User: How does a small protein grip a site made of an exposed β-strand edge, with unpaired backbone groups and hydrophobic side chains beside it? The target is a glyoxalase/bleomycin resistance/dioxygenase family protein from Mycobacteriaceae.

Target: MVLYVPTALLDATAAFYAALLDVEPVTEKHSGGPMHYSVSSGLTGLTIECYPAGDRPATRTRLSFRGTTVRETVARLIAVDVEVKQTGKYRWEALDPAGNTVVLGGSTSYDRLTAPSGLTWADGHPPTRK

Starting minibinder: DYPDNVVSIEFESGGKKFSVPLAEREDGKYIVSVAEIEYEDSFELEKEYTLSSPEEARRVFNEAVEVAFEILNQ

A model of the two together, with the target as the first chain:
Amino acid sequence: MVLYVPTALLDATAAFYAALLDVEPVTEKHSGGPMHYSVSSGLTGLTIECYPAGDRPATRTRLSFRGTTVRETVARLIAVDVEVKQTGKYRWEALDPAGNTVVLGGSTSYDRLTAPSGLTWADGHPPTRK
Amino acid sequence: DYPDNVVSIEFESGGKKFSVPLAEREDGKYIVSVAEIEYEDSFELEKEYTLSSPEEARRVFNEAVEVAFEILNQ
């Protein structure tokens, strides 16, 4: 997943997602392209790449992450001075340094739409503390 | 407590929304799904994969996220 980020915000944005995924960022690809960051989760294989936008429009998106480690993720973000707002019992929101909305925990739209049908998840684990 | 083996990412831009869940099934298999959310009251299941290897499941999940996010941000 590639995020195009204003160059002045590139390092800070990569650090944000490195903390979110609990990994160290990789800074490679000097040959053949611009320097960028890559952060990869060893648990899920999710890879977020932060590229300098240059002449491209910067990415404007809303990302929702759900998993059972959300409170640990929130604690890591707070530890690196990210402002994290709790918006529900099991839901938190933050902005990445580039201004993208990041939602942690809660239900996704897919979860809400599939729960009454009896489809299991991703749906086998409701977002409650029970 | 619930297992830590299930994740989902959802992303929205420009009036489109995708959801990409990764789940571990009780028989040890992995499910990766890609759904386009059509408004808040419907979805279309675009693709679903059943995989036996956690390494393959991670690769398929990342690729599915990458493709769906690229479509979203065209």

Reply: It can pair a strand with that edge and cover the neighbouring side chains. Here the binder's first strand hydrogen-bonds along target Arg60 to Arg66, while its helix lies against target Met1, Leu3 and Thr44 to Thr47. The structures and binding effects that follow are all computed, not measured.

User: What does P3E+F11M+N73H do?

Reply: This design is predicted to bind far better and becomes the working design. On the binder's helix, Asn73 only grazes target Arg60, whereas His73 rests against target Thr61 and hydrogen-bonds to it, plausibly anchoring the helix end. In the first strand, Met11 keeps Phe11's contact with target Leu63 but loses target Met1, as does binder Ile9. Glu3, like the proline, just brushes target Thr68. The binder also shifts, and no mutation can be credited alone.

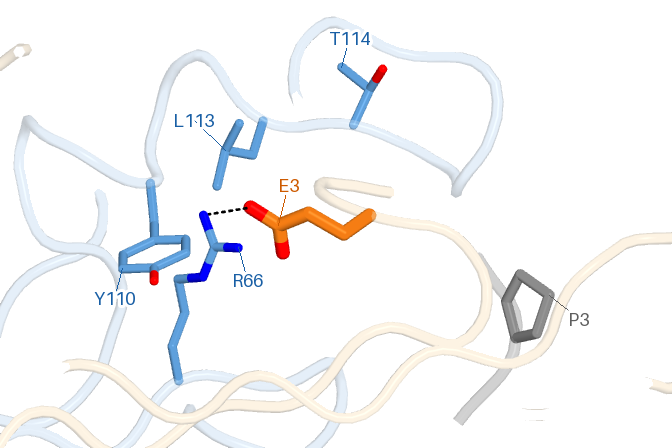
P3E near target Arg66, Tyr110, Leu113 and Thr114, with the old side chain gray, the new one orange and target residues blue. In every panel, a dashed line is a polar contact in that particular model; the discussion ignores those that don't recur across predictions.

User: What about E3V+S33Y+E36W?

Reply: Predicted affinity is lower, so these are dropped. Tyr33, in the binder's third strand, touches target Trp121 as serine did, while Val3 and Trp36 find no lasting partner. The added hydrophobic surface appears unused, and the repositioned helix loses Arg58's contacts with target Leu43 and Gly45.

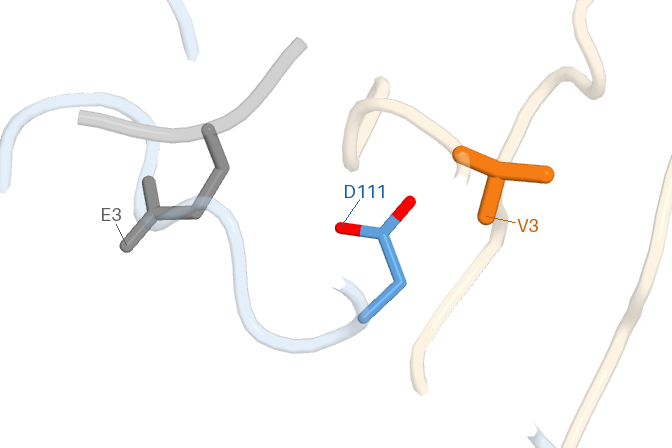
E3V overlaid near target Asp111.

User: And Y2K+S33R?

Reply: The pair is predicted to impair binding and is left behind. Binder position 2, in the opening loop, has no regular contact either way. Arg33 gives up serine's contact with target Trp121, and binder Leu22 slips off target Thr44. Either loss could contribute.

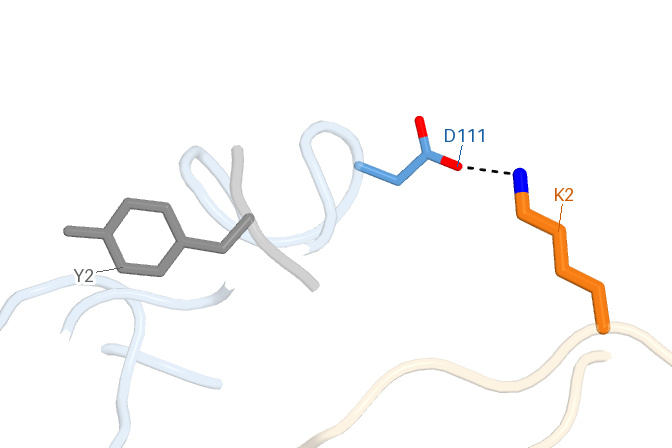
Y2K overlaid near target Asp111.

User: How does E3K+E24S+F69R fare?

Reply: It is predicted to be severely damaging and is discarded. No reliable complex emerges, so only the old contacts offer clues. Binder Glu3 and Glu24 scarcely engage the target, but Phe69 on the helix covers target Met1, Leu3, Thr61 and Leu63. A charged arginine probably suits that largely nonpolar patch poorly.

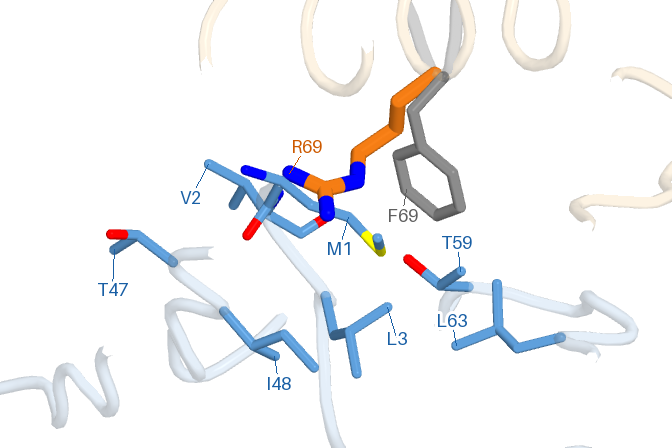
F69R laid onto the earlier pose, near target Met1, Leu3 and Leu63.

User: What happens with L22I+E38Q?

Reply: Predicted affinity is essentially unchanged, and the working design stays. Ile22, in the binder's second strand, loses leucine's contact with target Thr44, suggesting that contact is dispensable. Binder position 38 remains outside the interface.

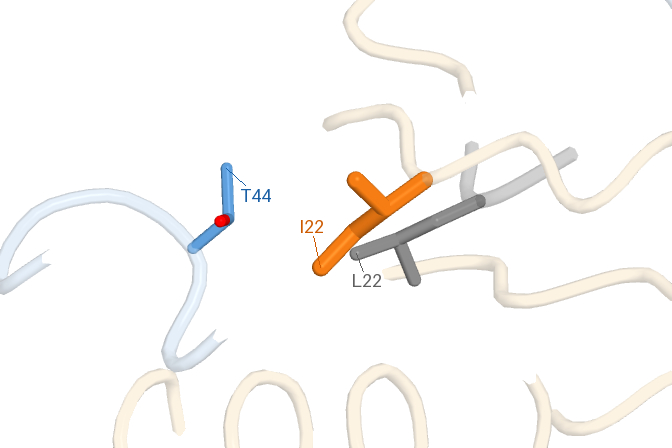
L22I beside target Thr44.

User: And I9F+F69T?

Reply: The modelled interaction gets much weaker, so neither is kept. The binder's placement is too uncertain to read new contacts. Phenylalanine may crowd the space where binder Ile9 meets target Phe65, while threonine is probably too small to cover Phe69's patch. Either could be responsible.

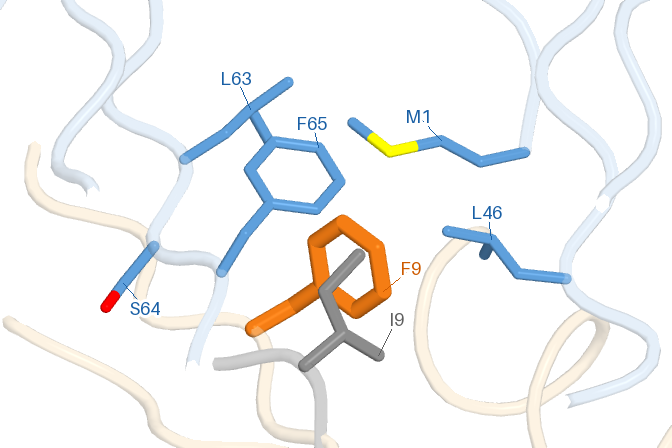
I9F near target Met1, Leu46, Leu63 and Phe65.

User: What does S8I+A35Y do?

Reply: It is predicted to bind better and becomes the working design. Binder Ile8 keeps serine's backbone pairing with target Arg66 and adds side-chain contact; β-branched residues also suit strands. In the third strand, Tyr35 reaches target Trp121, where alanine had no partner. As the binder resettles, its Glu10 forms a salt bridge with target Arg66 and its Met11 meets target Met1. The gain may be shared among these changes.

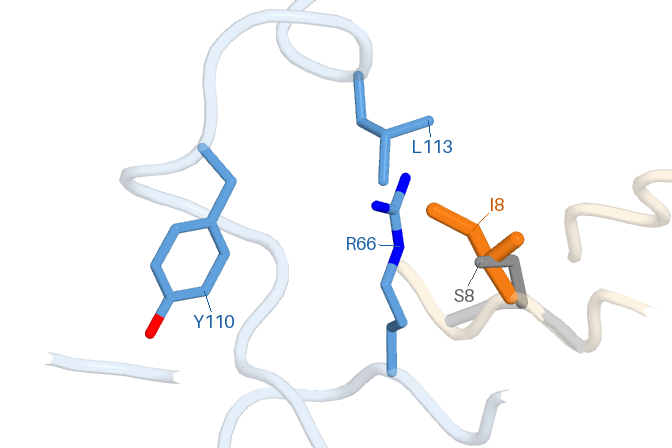
S8I with target Arg66, Tyr110 and Leu113.

User: How about Y2M+R58Q?

Reply: Both are predicted to be tolerated, without a gain, and are not adopted. Binder Met2 trades tyrosine's contact with target Leu43 for a fleeting one with target Thr128. On the helix, Arg58 lies along target Leu43, Thr44 and Gly45. Gln58 retains the latter two and hydrogen-bonds to the backbone of target Gly42 and Leu43, so this loop seems to accept a neutral amide too.

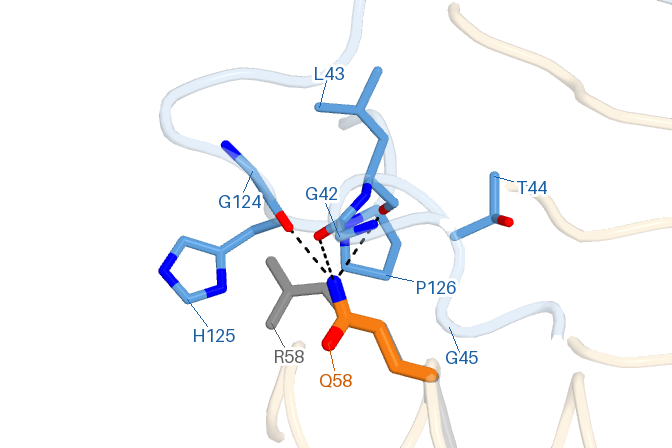
R58Q overlaid beside target Gly42 to Gly45.

User: What about P21E+S33R+S42A?

Reply: This design is predicted to bind worse and is set aside. In the binder's second strand, Glu21 loses proline's contact with target Trp121, a nonpolar pairing that a carboxylate would imitate poorly. Binder position 33 is unengaged before and after, and Ala42 drops serine's faint contact with target Arg129. The helix also loses contacts with target Gly45, Leu46 and Thr59, blurring the cause.

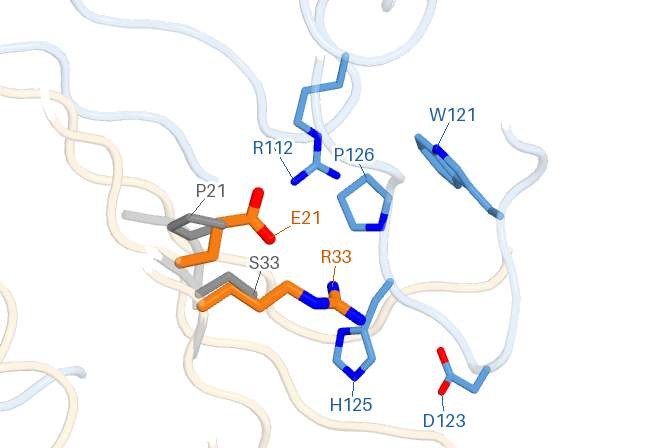
P21E and S33R near target Arg112, Trp121 and Pro126.

User: And R58Q+E66S?

Reply: The modelled interaction stays about as strong, leaving the working design in place. Binder Gln58 again bonds to the backbone of target Gly42 and Leu43. Further along the helix, Ser66 hydrogen-bonds to the backbone of target Met1, which glutamate only skimmed, but binder Met11 loses that same residue. Extra hydrogen bonds need not pay, perhaps because they replace bonds to water.

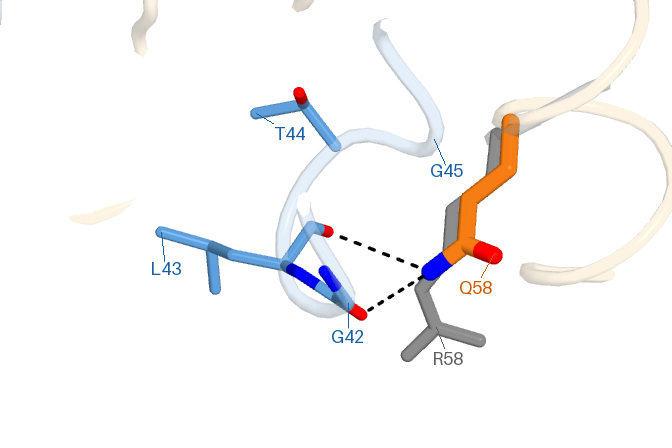
R58Q beside target Gly42, Leu43, Thr44 and Gly45.

User: What does D1N+E12G do?

Reply: Predicted affinity is lower, and the pair is dropped. Binder Gly12 preserves the backbone bonds to target Thr61 and Arg62 but lacks glutamate's side-chain contact with Arg62; its flexibility may also loosen the strand. Binder Asn1 loses a marginal contact with target Thr69. Elsewhere, binder Met11 leaves target Met1, and binder Asn62 swaps close packing for hydrogen bonds to the target backbone.

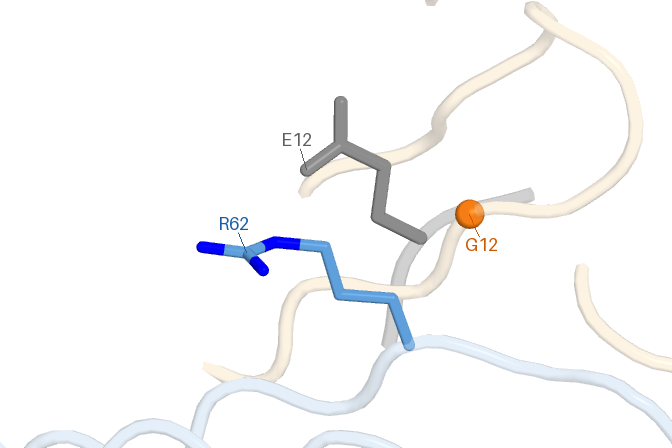
E12G beside target Arg62.

User: How does N5V+Y35F+S42T fare?

Reply: It is predicted to bind about equally well and is not carried forward. Binder Phe35 meets target Trp121 as tyrosine does, suggesting the hydroxyl is unnecessary. In the first strand, Val5 touches target Tyr110 where asparagine touched target Leu119. Binder Thr42 loses the slight contact with target Arg129.

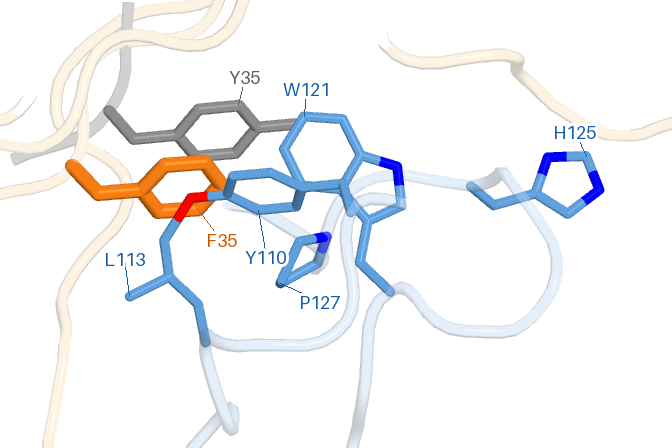
Y35F near target Tyr110, Leu113 and Trp121.

User: And E10D+P21S?

Reply: These are predicted to be damaging, so the working design stands. Binder Asp10 retains glutamate's pairing with target Ser64 and salt bridge to target Arg66, while Ser21 loses proline's contact with target Trp121. That again points to binder Pro21, although aspartate's poorer strand propensity could also matter.

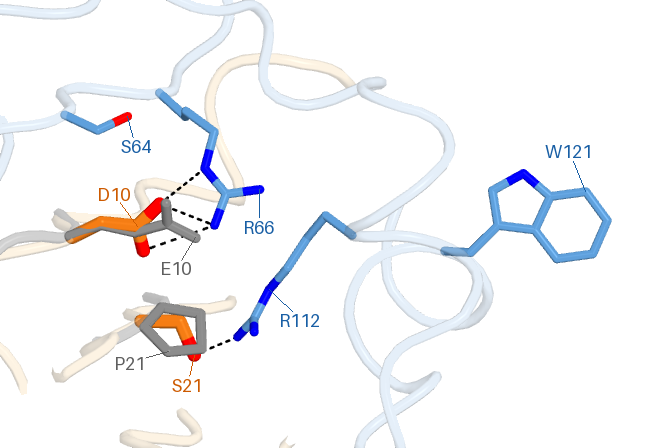
E10D and P21S with target Ser64, Arg66, Arg112 and Trp121.

User: What about V6T+E66M+F69Y?

Reply: This design is predicted to bind far worse and is discarded. Binder Tyr69 keeps target Met1 but leaves target Leu3, Thr59, Thr61 and Leu63, instead touching target Val2 and bonding to its backbone. The hydroxyl may pull the ring off its patch. Binder Thr6 and Met66 shed only marginal contacts. The helix also loses packing at target Gly45 and Leu46, and new polar contacts, including a salt bridge from binder Glu12 to target Arg62, apparently cannot compensate.

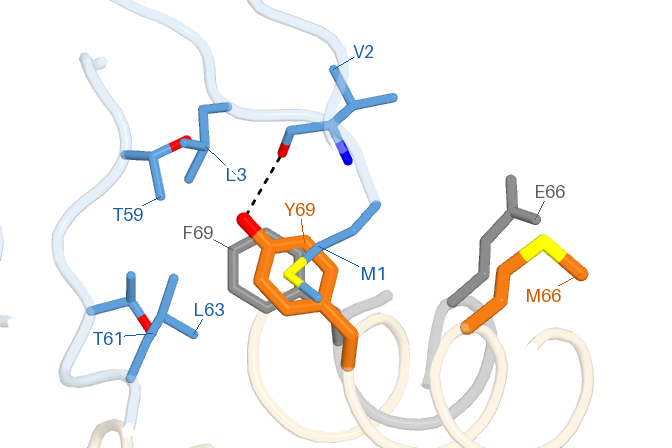
F69Y and E66M near target Met1, Val2, Leu3 and Leu63.

User: What happens with R25M+S42D?

Reply: Predicted affinity holds level, and neither is adopted. Binder Arg25 and Ser42, in the second and fourth strands, only graze target Leu119 and Arg129 respectively. Their replacements make no lasting contact, so little seems at stake.

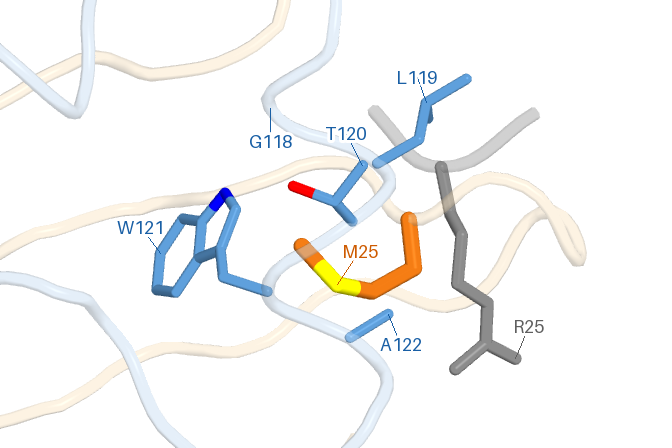
R25M near target Leu119 and Trp121.

User: And Y2F+I8V+E26R?

Reply: The set is predicted to be tolerated, with no advantage, so the working design remains. Binder Val8 reproduces isoleucine's backbone and side-chain contacts with target Arg66, suggesting either branched residue serves. In the binder's loops, Phe2 loses target Leu43 and Arg26 loses a faint contact with target Leu119, at no evident cost.

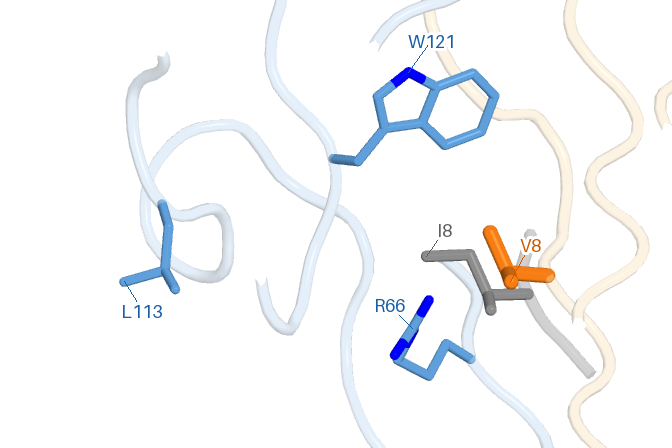
I8V with target Arg66, Leu113 and Trp121.

User: What does I9V+S33R do?

Reply: It is predicted to improve binding and becomes the working design. Binder Val9 keeps target Phe65 but gives up isoleucine's contact with target Leu46, and position 33 stays unengaged. The contacts do not explain the gain, though a smaller side chain might let the strand settle better as the binder shifts. S33R also appears in two designs predicted to bind worse, so its own effect is unresolved.

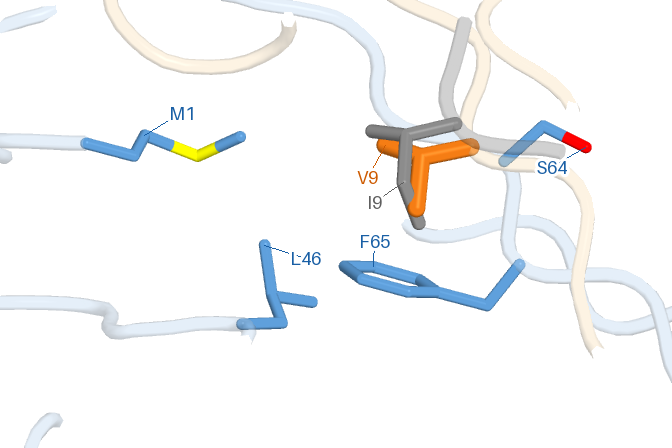
I9V near target Met1, Leu46, Ser64 and Phe65.

User: How about V7H+R58L+N62H?

Reply: The modelled interaction gets weaker, and these are dropped. Binder His7 meets target Trp121 in place of valine's partner, target Thr44. Binder Leu58 abandons the target's Leu43 to Gly45 loop, and His62 bonds to the backbone of target Gly45 instead of Thr47. Although binder Val65 gains target Met1, Met11 and Glu12 lose side-chain contacts, suggesting that the disturbance spreads along the paired strand.

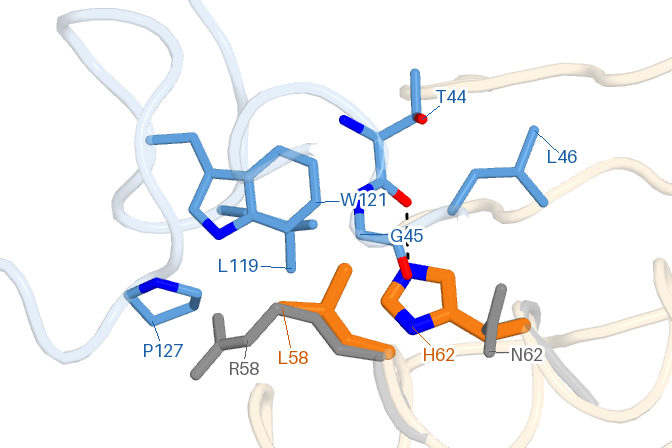
N62H and R58L overlaid near target Thr44, Gly45, Leu46 and Leu119.

User: And D1M+F43L?

Reply: Predicted affinity is much the same, so neither is kept. Binder position 1 stays free. In the fourth strand, Phe43 rests on target Pro126, whereas Leu43 only brushes it and target Trp121, suggesting the ring is not essential.

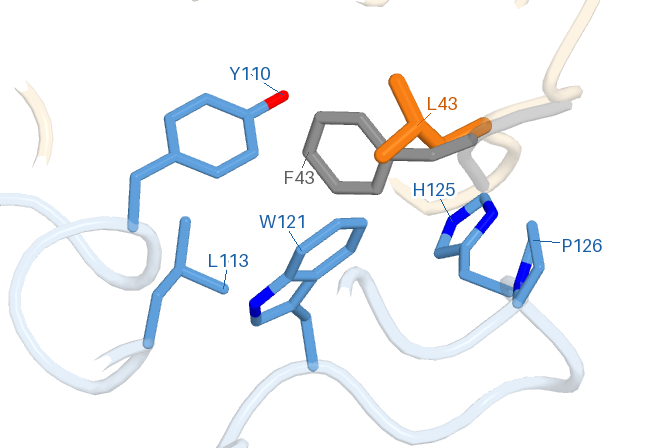
F43L near target Trp121, His125 and Pro126.

User: Which design is best overall?

Reply: The one carrying P3E+S8I+I9V+F11M+S33R+A35Y+N73H. It is predicted to bind far better than the start, with a confidently modelled interface.

Final sequence: DYEDNVVIVEMESGGKKFSVPLAEREDGKYIVRVYEIEYEDSFELEKEYTLSSPEEARRVFNEAVEVAFEILHQ

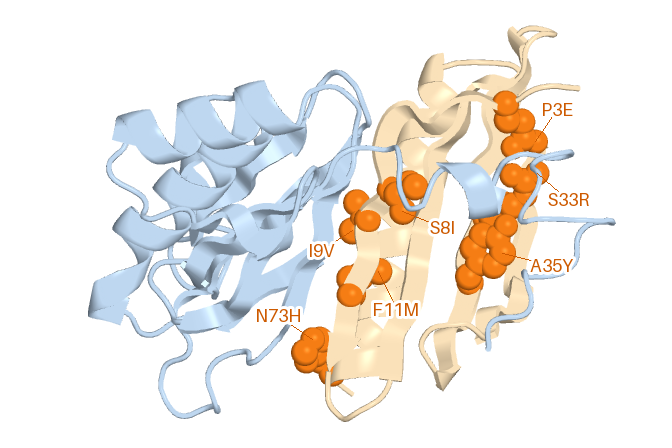
The whole final complex, with the target pale blue, the binder pale orange and side chains that differ from the start as orange spheres.

User: What does this target want from a binder?

Reply: The predictions favor a strand paired with target Arg60 to Arg66. Along it, they favor binder Ile8 or Val8 against target Arg66, compact Val9 against Phe65, Glu10 for the salt bridge to Arg66, Met11 against Met1 and Leu63, and Glu12 alongside Arg62.

On the binder's helix, they favor Phe69 over the target's Met1, Leu3 and Leu63 patch, and His73 bonding to target Thr61. Arginine or glutamine at binder position 58, together with Asn62, suits the target's Gly42 to Thr47 stretch. Binder Pro21 and an aromatic residue at 35 look useful near target Trp121, although neither contact persists in the final model.

The predictions argue most strongly against replacing binder Phe69, since designs with arginine, threonine or tyrosine there are all predicted to bind far worse. They also caution against bulk at binder position 9, glycine at 12, polar replacements at 21, and leucine at 58 with histidine at 62. Every mutation comes with others, so these preferences remain inferences.